# Variants of a minibinder against enoyl-CoA hydratase

Target, enoyl-CoA hydratase: MPRMTKKTFQTLQDLSACVGQEVAVSDWITITQEQVNQFAEATGDHQWIHVDVERAKAGPFGAPIAHGFLTLSLLPKFFEAAIDVVESRMGVNYGMNRVRFMSPVPVGKRLRARMKLLSSEPIADDGFQMTWETTIELEGAAKPACVAESVARRYR

Starting binder: QTVEDLLLFGRHFHQYARNNADDAEDNGLGKARQYRKEAEEYFALARQYFNAALAKDPGNPEALYYLQ

Every structure and outcome here is computed; none is measured.

## Trial 1: Tyr42Gln

With Tyr42Gln, in the binder's second helix, predicted affinity falls far below that of the starting design, our incumbent. The tyrosine rests against target Ser103. The glutamine variant cannot be placed reliably, so we can only infer that the ring helps seat this helix.

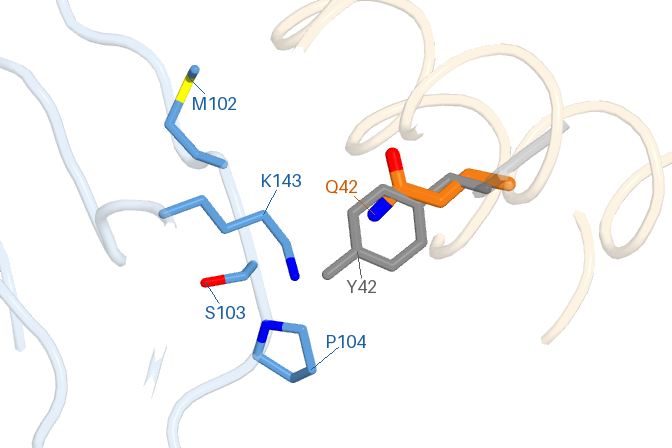
Tyr42Gln, with the old side chain gray, the new one orange and target Met102, Ser103, Pro104 and Lys143 blue. Dashes in these pictures mark polar contacts in a single prediction; the text follows the consensus of the predictions, so the two can differ.

## Trial 2: Phe9Ser

Phe9Ser, in the first helix, is expected to give a weaker binder. The phenylalanine covers target Trp48, Ile49, Gly59 and Pro60. The variant's pose is uncertain, but a small, polar serine would probably leave this largely hydrophobic patch uncovered.

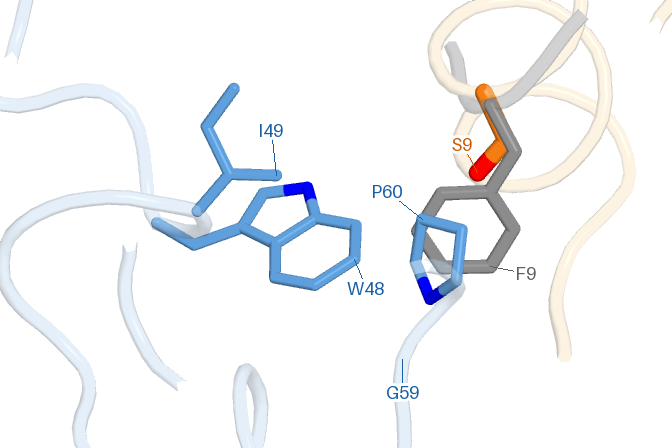
Phe9Ser beside target Trp48, Ile49, Gly59 and Pro60.

## Trial 3: Tyr42Arg

Tyr42Arg scores far below the incumbent. It replaces the ring lying against target Ser103 with a flexible, positively charged chain. Target Lys143 is nearby and might repel it, although there is no dependable pose in which to check.

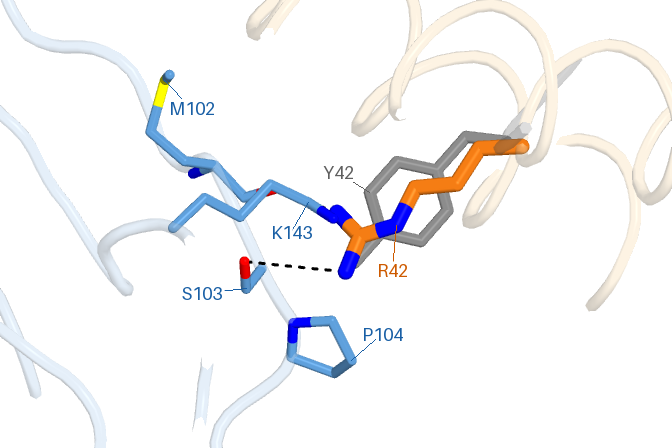
Tyr42Arg near target Met102, Ser103, Pro104 and Lys143.

## Trial 4: Phe9Asp, Asn19Asp and Asn20Tyr

Computed binding goes down sharply with Phe9Asp, Asn19Asp and Asn20Tyr. In the incumbent, Asn19 and Asn20 hydrogen-bond to the target backbone at Phe101 and Met102, respectively. The variant replaces both amides and offers the hydrophobic patch a carboxylate. Any of these could hurt, and its placement remains unresolved.

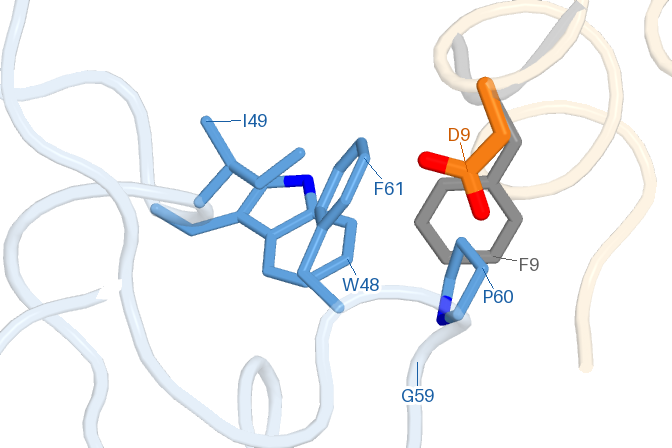
Phe9Asp, with the variant laid onto the earlier design's pose, near target Trp48, Ile49 and Pro60.

## Trial 5: Asp23Glu

Predicted affinity rises greatly with Asp23Glu, and this variant becomes the incumbent. The aspartate, late in the first helix, forms a salt bridge with target Arg98 and touches Arg100 and Met102. Glutamate bridges both arginines, keeps Met102 and reaches Val147. The reach of one extra methylene apparently outweighs approaching the like charge of target Glu133.

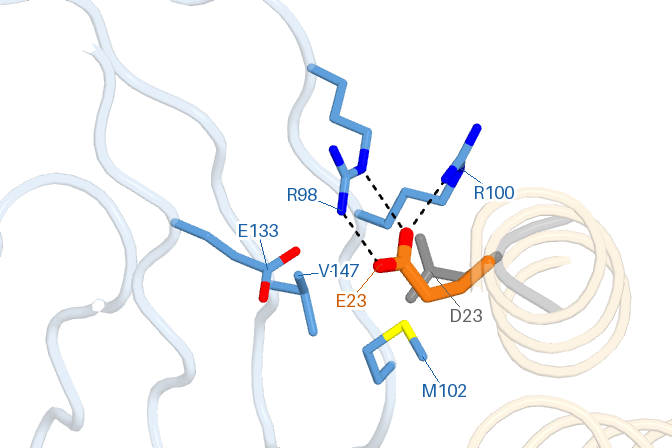
Asp23Glu among target Arg98, Arg100, Met102, Glu133 and Val147.

## Trial 6: Tyr42Arg

Against the new incumbent, the predicted effect of Tyr42Arg is negative. Here the tyrosine both contacts target Ser103 and hydrogen-bonds to Lys143. Arginine keeps neither interaction and puts its positive charge near the lysine, which supports the suspicion of repulsion.

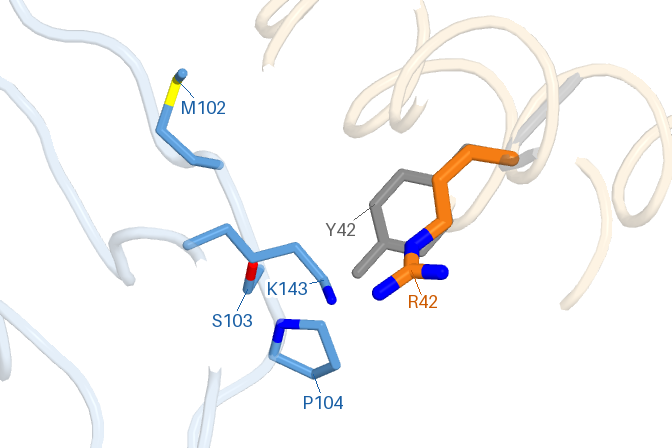
Tyr42Arg with target Ser103 and Lys143, alongside Met102 and Pro104.

## Trial 7: Leu8Phe, Glu23Asp and Tyr35Asp

Combining Leu8Phe, Glu23Asp and Tyr35Asp is expected to give a much weaker binder. Phe8 adds target Gln47 and Ile49 to the leucine's contact with Trp48. However, Asp23 loses target Arg98 and Val147, while Asp35, in the second helix, only grazes Met102 where tyrosine covers Met102 and Pro144. Reversing Asp23Glu probably explains part of the fall.

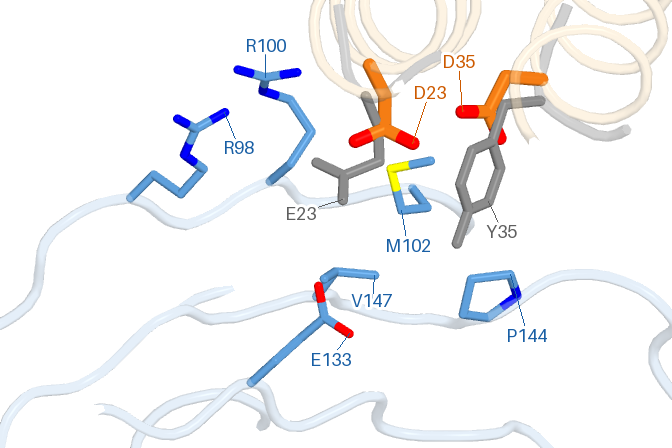
Glu23Asp and Tyr35Asp with target Arg98, Arg100, Met102, Pro144 and Val147.

## Trial 8: Glu38Phe

Glu38Phe, in the second helix, scores above the incumbent and is carried forward. The glutamate's salt bridge to target Lys143 gives way to a ring lying along the loop of Ala142, Lys143 and Pro144. Binder Glu41 now pairs with the lysine, so the design seems to gain packing without leaving that charge unpartnered.

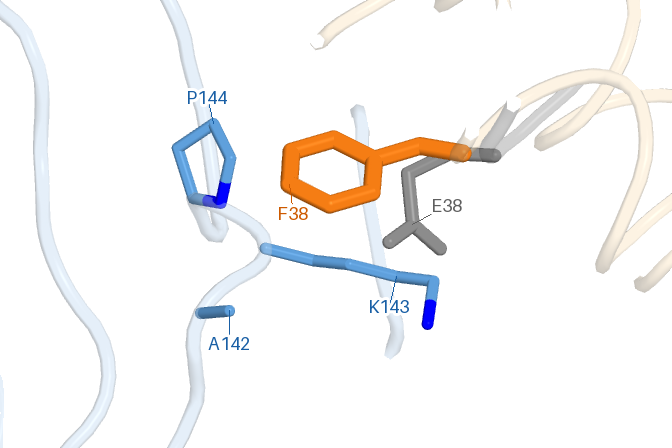
Glu38Phe against target Ala142, Lys143 and Pro144.

## Trial 9: Glu23Pro

With Glu23Pro, computed binding goes down. Proline makes no lasting contact with the target, forfeiting the bridges to Arg98 and Arg100, and binder Asp26 also loses Arg98. Binder Asp22 picks up a bridge to Arg100, apparently too little compensation. Lacking a backbone NH, proline may also disturb the helix.

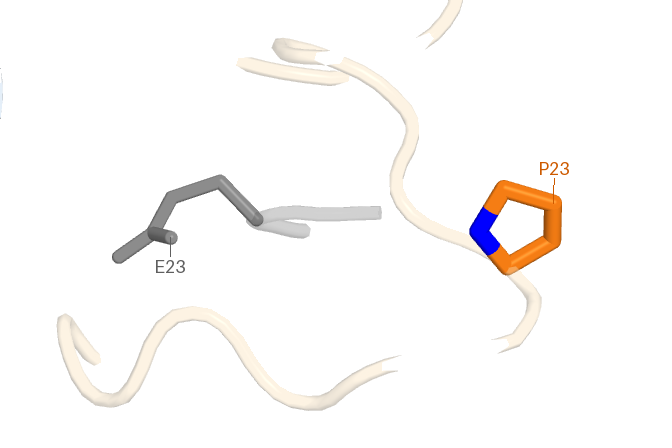
Glu23Pro, with the old binder laid onto the new pose and no target residue near enough to draw.

## Trial 10: Phe13Tyr, Asp22Leu and Tyr35Asp

Predicted affinity falls with Phe13Tyr, Asp22Leu and Tyr35Asp. Tyr13 retains the phenylalanine's contacts with target Pro60 and Phe61, and Leu22 still meets target Arg100. Asp35 again surrenders most of the tyrosine's packing, and binder Glu23 loses its bridge to Arg100. These losses are plausible causes, though no change is isolated.

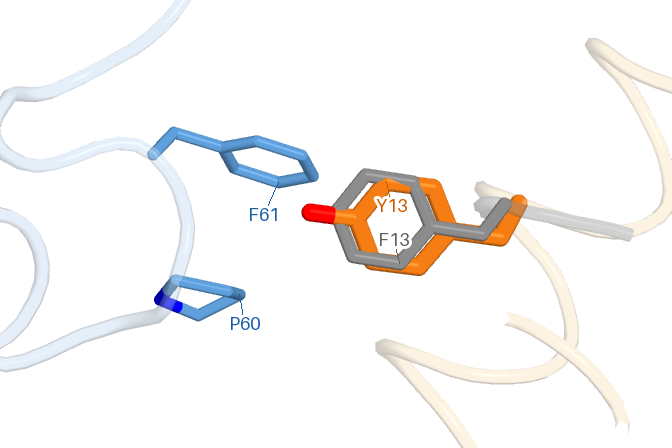
Phe13Tyr next to target Pro60 and Phe61.

## Trial 11: Asn20Tyr, Asp26Glu and Tyr35Asp

The variant carrying Asn20Tyr, Asp26Glu and Tyr35Asp scores below the incumbent. Tyr20 touches target Met102 and Lys143 but lacks the asparagine's backbone hydrogen bond. Glu26 pairs only with target Arg100, whereas aspartate also holds Arg98, so a longer acid does not always reach more partners. Asp35 has no stable contact. The three may share the cost.

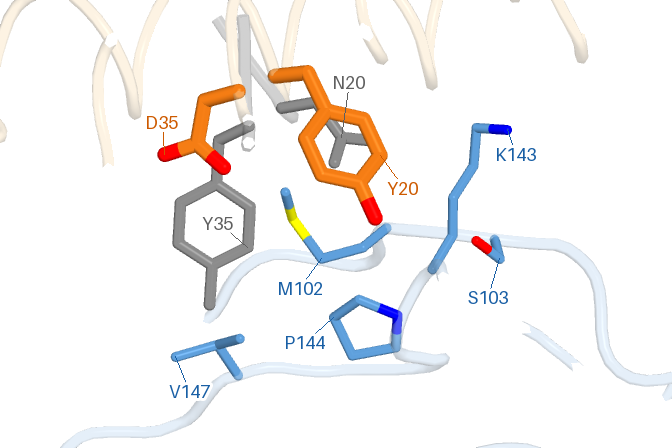
Asn20Tyr and Tyr35Asp near target Met102, Lys143 and Pro144.

## Trial 12: Gln1Phe, Leu29Gly and Gln48Lys

Together, Gln1Phe, Leu29Gly and Gln48Lys have a positive predicted effect, and all three enter the incumbent. At the binder's N terminus, glutamine only brushes target Ala58 and Gly59, while phenylalanine lies against both and Trp48. Binder His12 also gains target Ile49 and Phe61.

Binder positions 29 and 48 have no steady target partner before or after. Glycine might ease the turn between the helices, but this trial cannot apportion the credit.

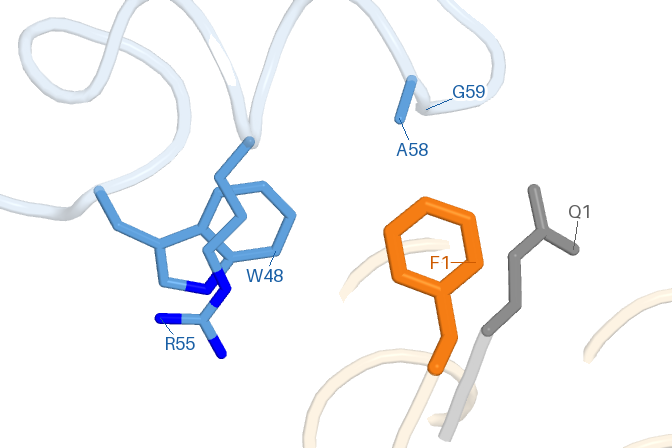
Gln1Phe beside target Trp48, Arg55, Ala58 and Gly59.

## Trial 13: Phe13Asp, Tyr16Val and Tyr49His

Phe13Asp, Tyr16Val and Tyr49His send computed binding steeply down. Asp13 loses target Pro60 and scarcely reaches Phe61. Tyr16 spans the target from Phe101 to Pro104, of which valine keeps only Met102. Binder His49 preserves the contact with Pro60, so removing the two central rings of the first helix is the likelier explanation.

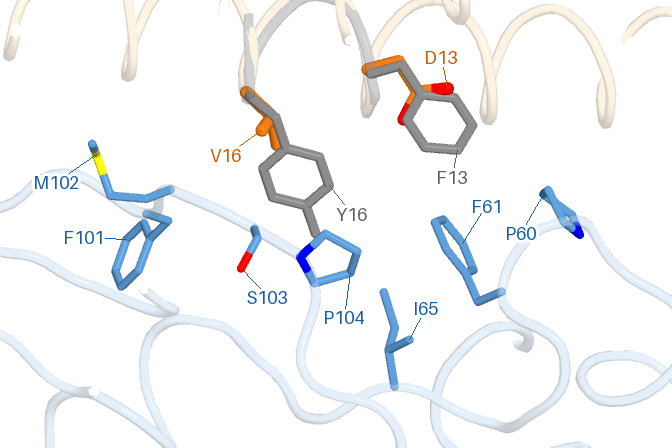
Tyr16Val and Phe13Asp with target Pro60, Phe61 and Phe101 through Pro104.

## Trial 14: Phe38Tyr

Predicted affinity is essentially unchanged by Phe38Tyr, and the incumbent keeps phenylalanine. Both rings contact target Ala142 and Lys143, with tyrosine adding a hydrogen bond to the Ala142 backbone. That bond may merely repay the cost of taking the hydroxyl out of water.

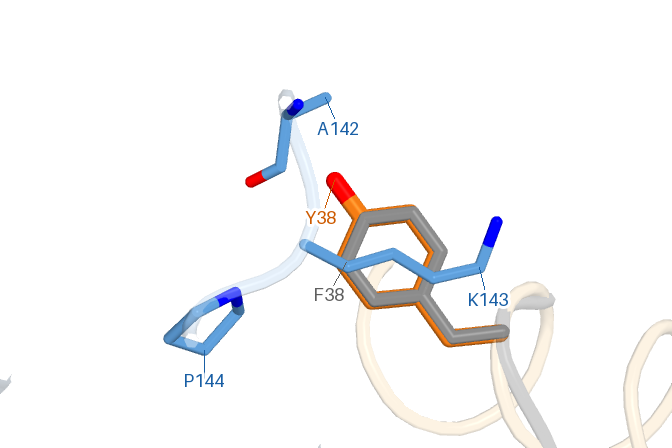
Phe38Tyr alongside target Ala142, Lys143 and Pro144.

## Trial 15: Tyr16Phe

Tyr16Phe scores about level with the incumbent and is not adopted. Phenylalanine covers the same target stretch, Phe101 through Pro104, suggesting that the ring does the work here and the hydroxyl is dispensable.

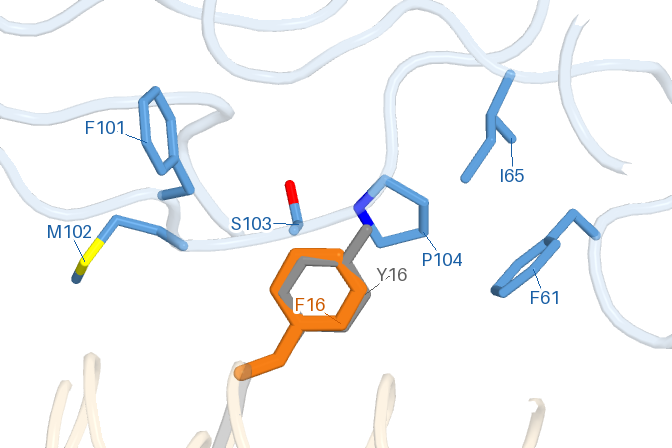
Tyr16Phe with target Phe61, Ile65 and Phe101 through Pro104.

## Trial 16: Leu8Tyr, Phe9Ile and Phe13Lys

The predicted effect of Leu8Tyr, Phe9Ile and Phe13Lys is strongly negative. Tyr8 exchanges target Gln47 and Trp48 for Ile49, Ile9 keeps target Pro60 but loses Trp48, and Lys13 finds no consistent partner. Collectively, they appear to dismantle much of the first helix's hydrophobic footing.

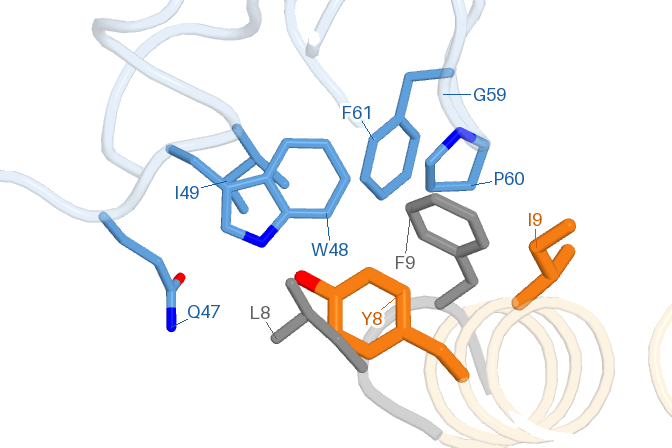
Leu8Tyr and Phe9Ile near target Gln47, Trp48, Ile49 and Pro60.

## Trial 17: Tyr16Ile

The Tyr16Ile variant is expected to be a weaker binder. Isoleucine still meets target Met102, Ser103 and Pro104 but misses Phe101, and binder His12 loses target Ile49. Since phenylalanine is tolerated, this position seems to need the reach and flat face of a ring as well as hydrophobicity.

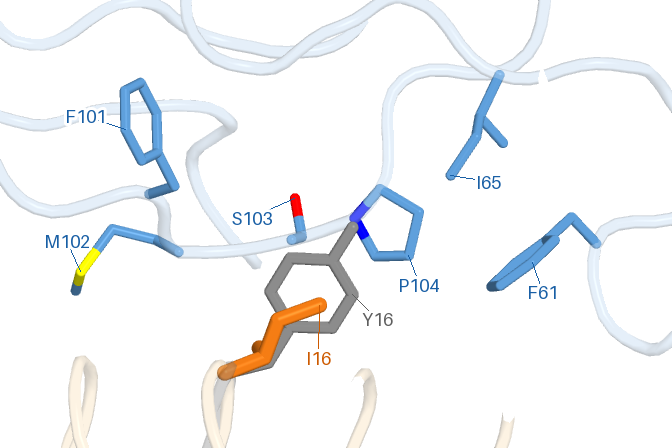
Tyr16Ile beside target Phe101, Met102, Ser103 and Pro104.

## Trial 18: Phe13Trp

Phe13Trp lowers predicted affinity. Tryptophan retains target Pro60 and Phe61 and adds Pro104, but binder Asp5 and Leu8 lose their packing against target Trp48 and Gln47, respectively. The larger ring may shift the helix enough to loosen its N-terminal end.

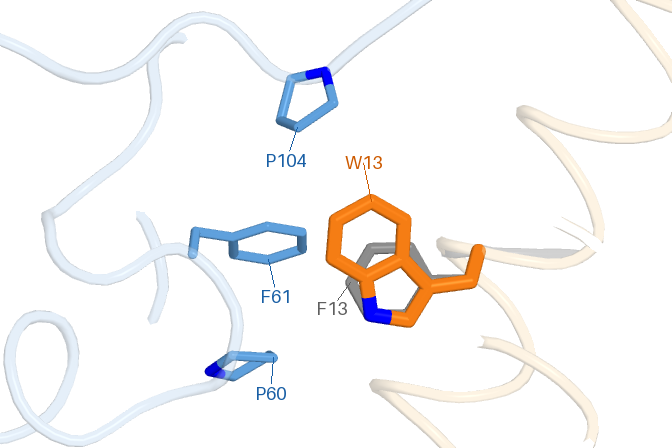
Phe13Trp among target Pro60, Phe61 and Pro104.

## Trial 19: Phe1Asp

Computed binding holds roughly steady with Phe1Asp, so the incumbent stays. Aspartate gives up the ring's contacts with target Trp48, Ala58 and Gly59, implying that they contribute little. Phe1 is therefore a doubtful source of the gain in trial 12, which the contacts leave unexplained.

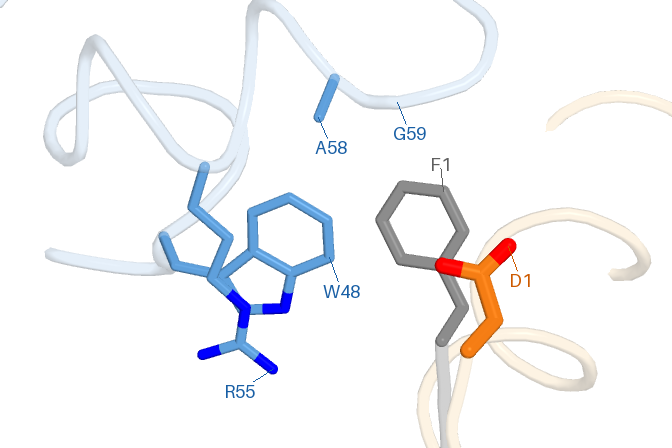
Phe1Asp near target Trp48, Arg55, Ala58 and Gly59.

## The final design: Gln1Phe, Asp23Glu, Leu29Gly, Glu38Phe and Gln48Lys

The best design overall comes from trial 12. It scores far above the start, and its interface is predicted with confidence.

Final binder: FTVEDLLLFGRHFHQYARNNADEAEDNGGGKARQYRKFAEEYFALARKYFNAALAKDPGNPEALYYLQ

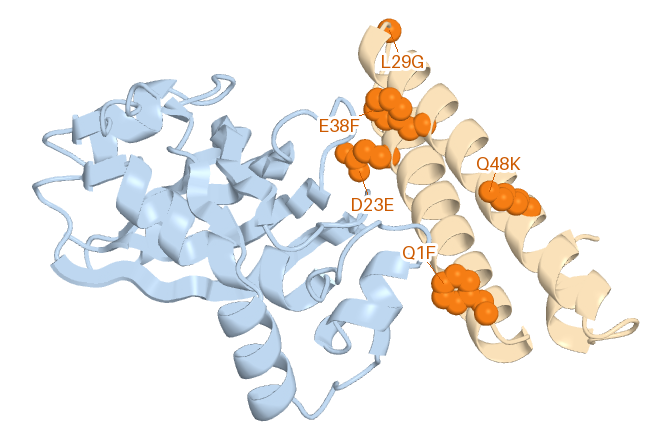
The final complex, with the target pale blue, the binder pale orange and side chains that differ from the start as orange spheres.

## What this target wants from a binder

The predictions favor aromatic side chains along the binder's first helix: Phe9 against target Trp48 and Pro60, Phe13 against Pro60 and Phe61, and tyrosine or phenylalanine at position 16 across Phe101 to Pro104. Further along, they favor Glu23, which reaches both target Arg98 and Arg100. Binder Asp26 shares those arginines, and Asn19 and Asn20 hydrogen-bond to the target backbone, though none of these three is tested alone.

On the second helix, the preference is for Tyr42 beside target Ser103 and Lys143, and phenylalanine or tyrosine at position 38, with binder Glu41 pairing with that lysine. Tyr35 over target Met102 and Pro144 probably helps too, but is only replaced alongside other changes.

The computed results argue against small or charged substitutes for these rings, isoleucine at 16, tryptophan at 13, aspartate or proline at 23, and glutamine or arginine at 42. Extra contacts alone are a poor guide: neither a ring at position 1 nor a hydroxyl at 38 shows a clear predicted benefit of its own.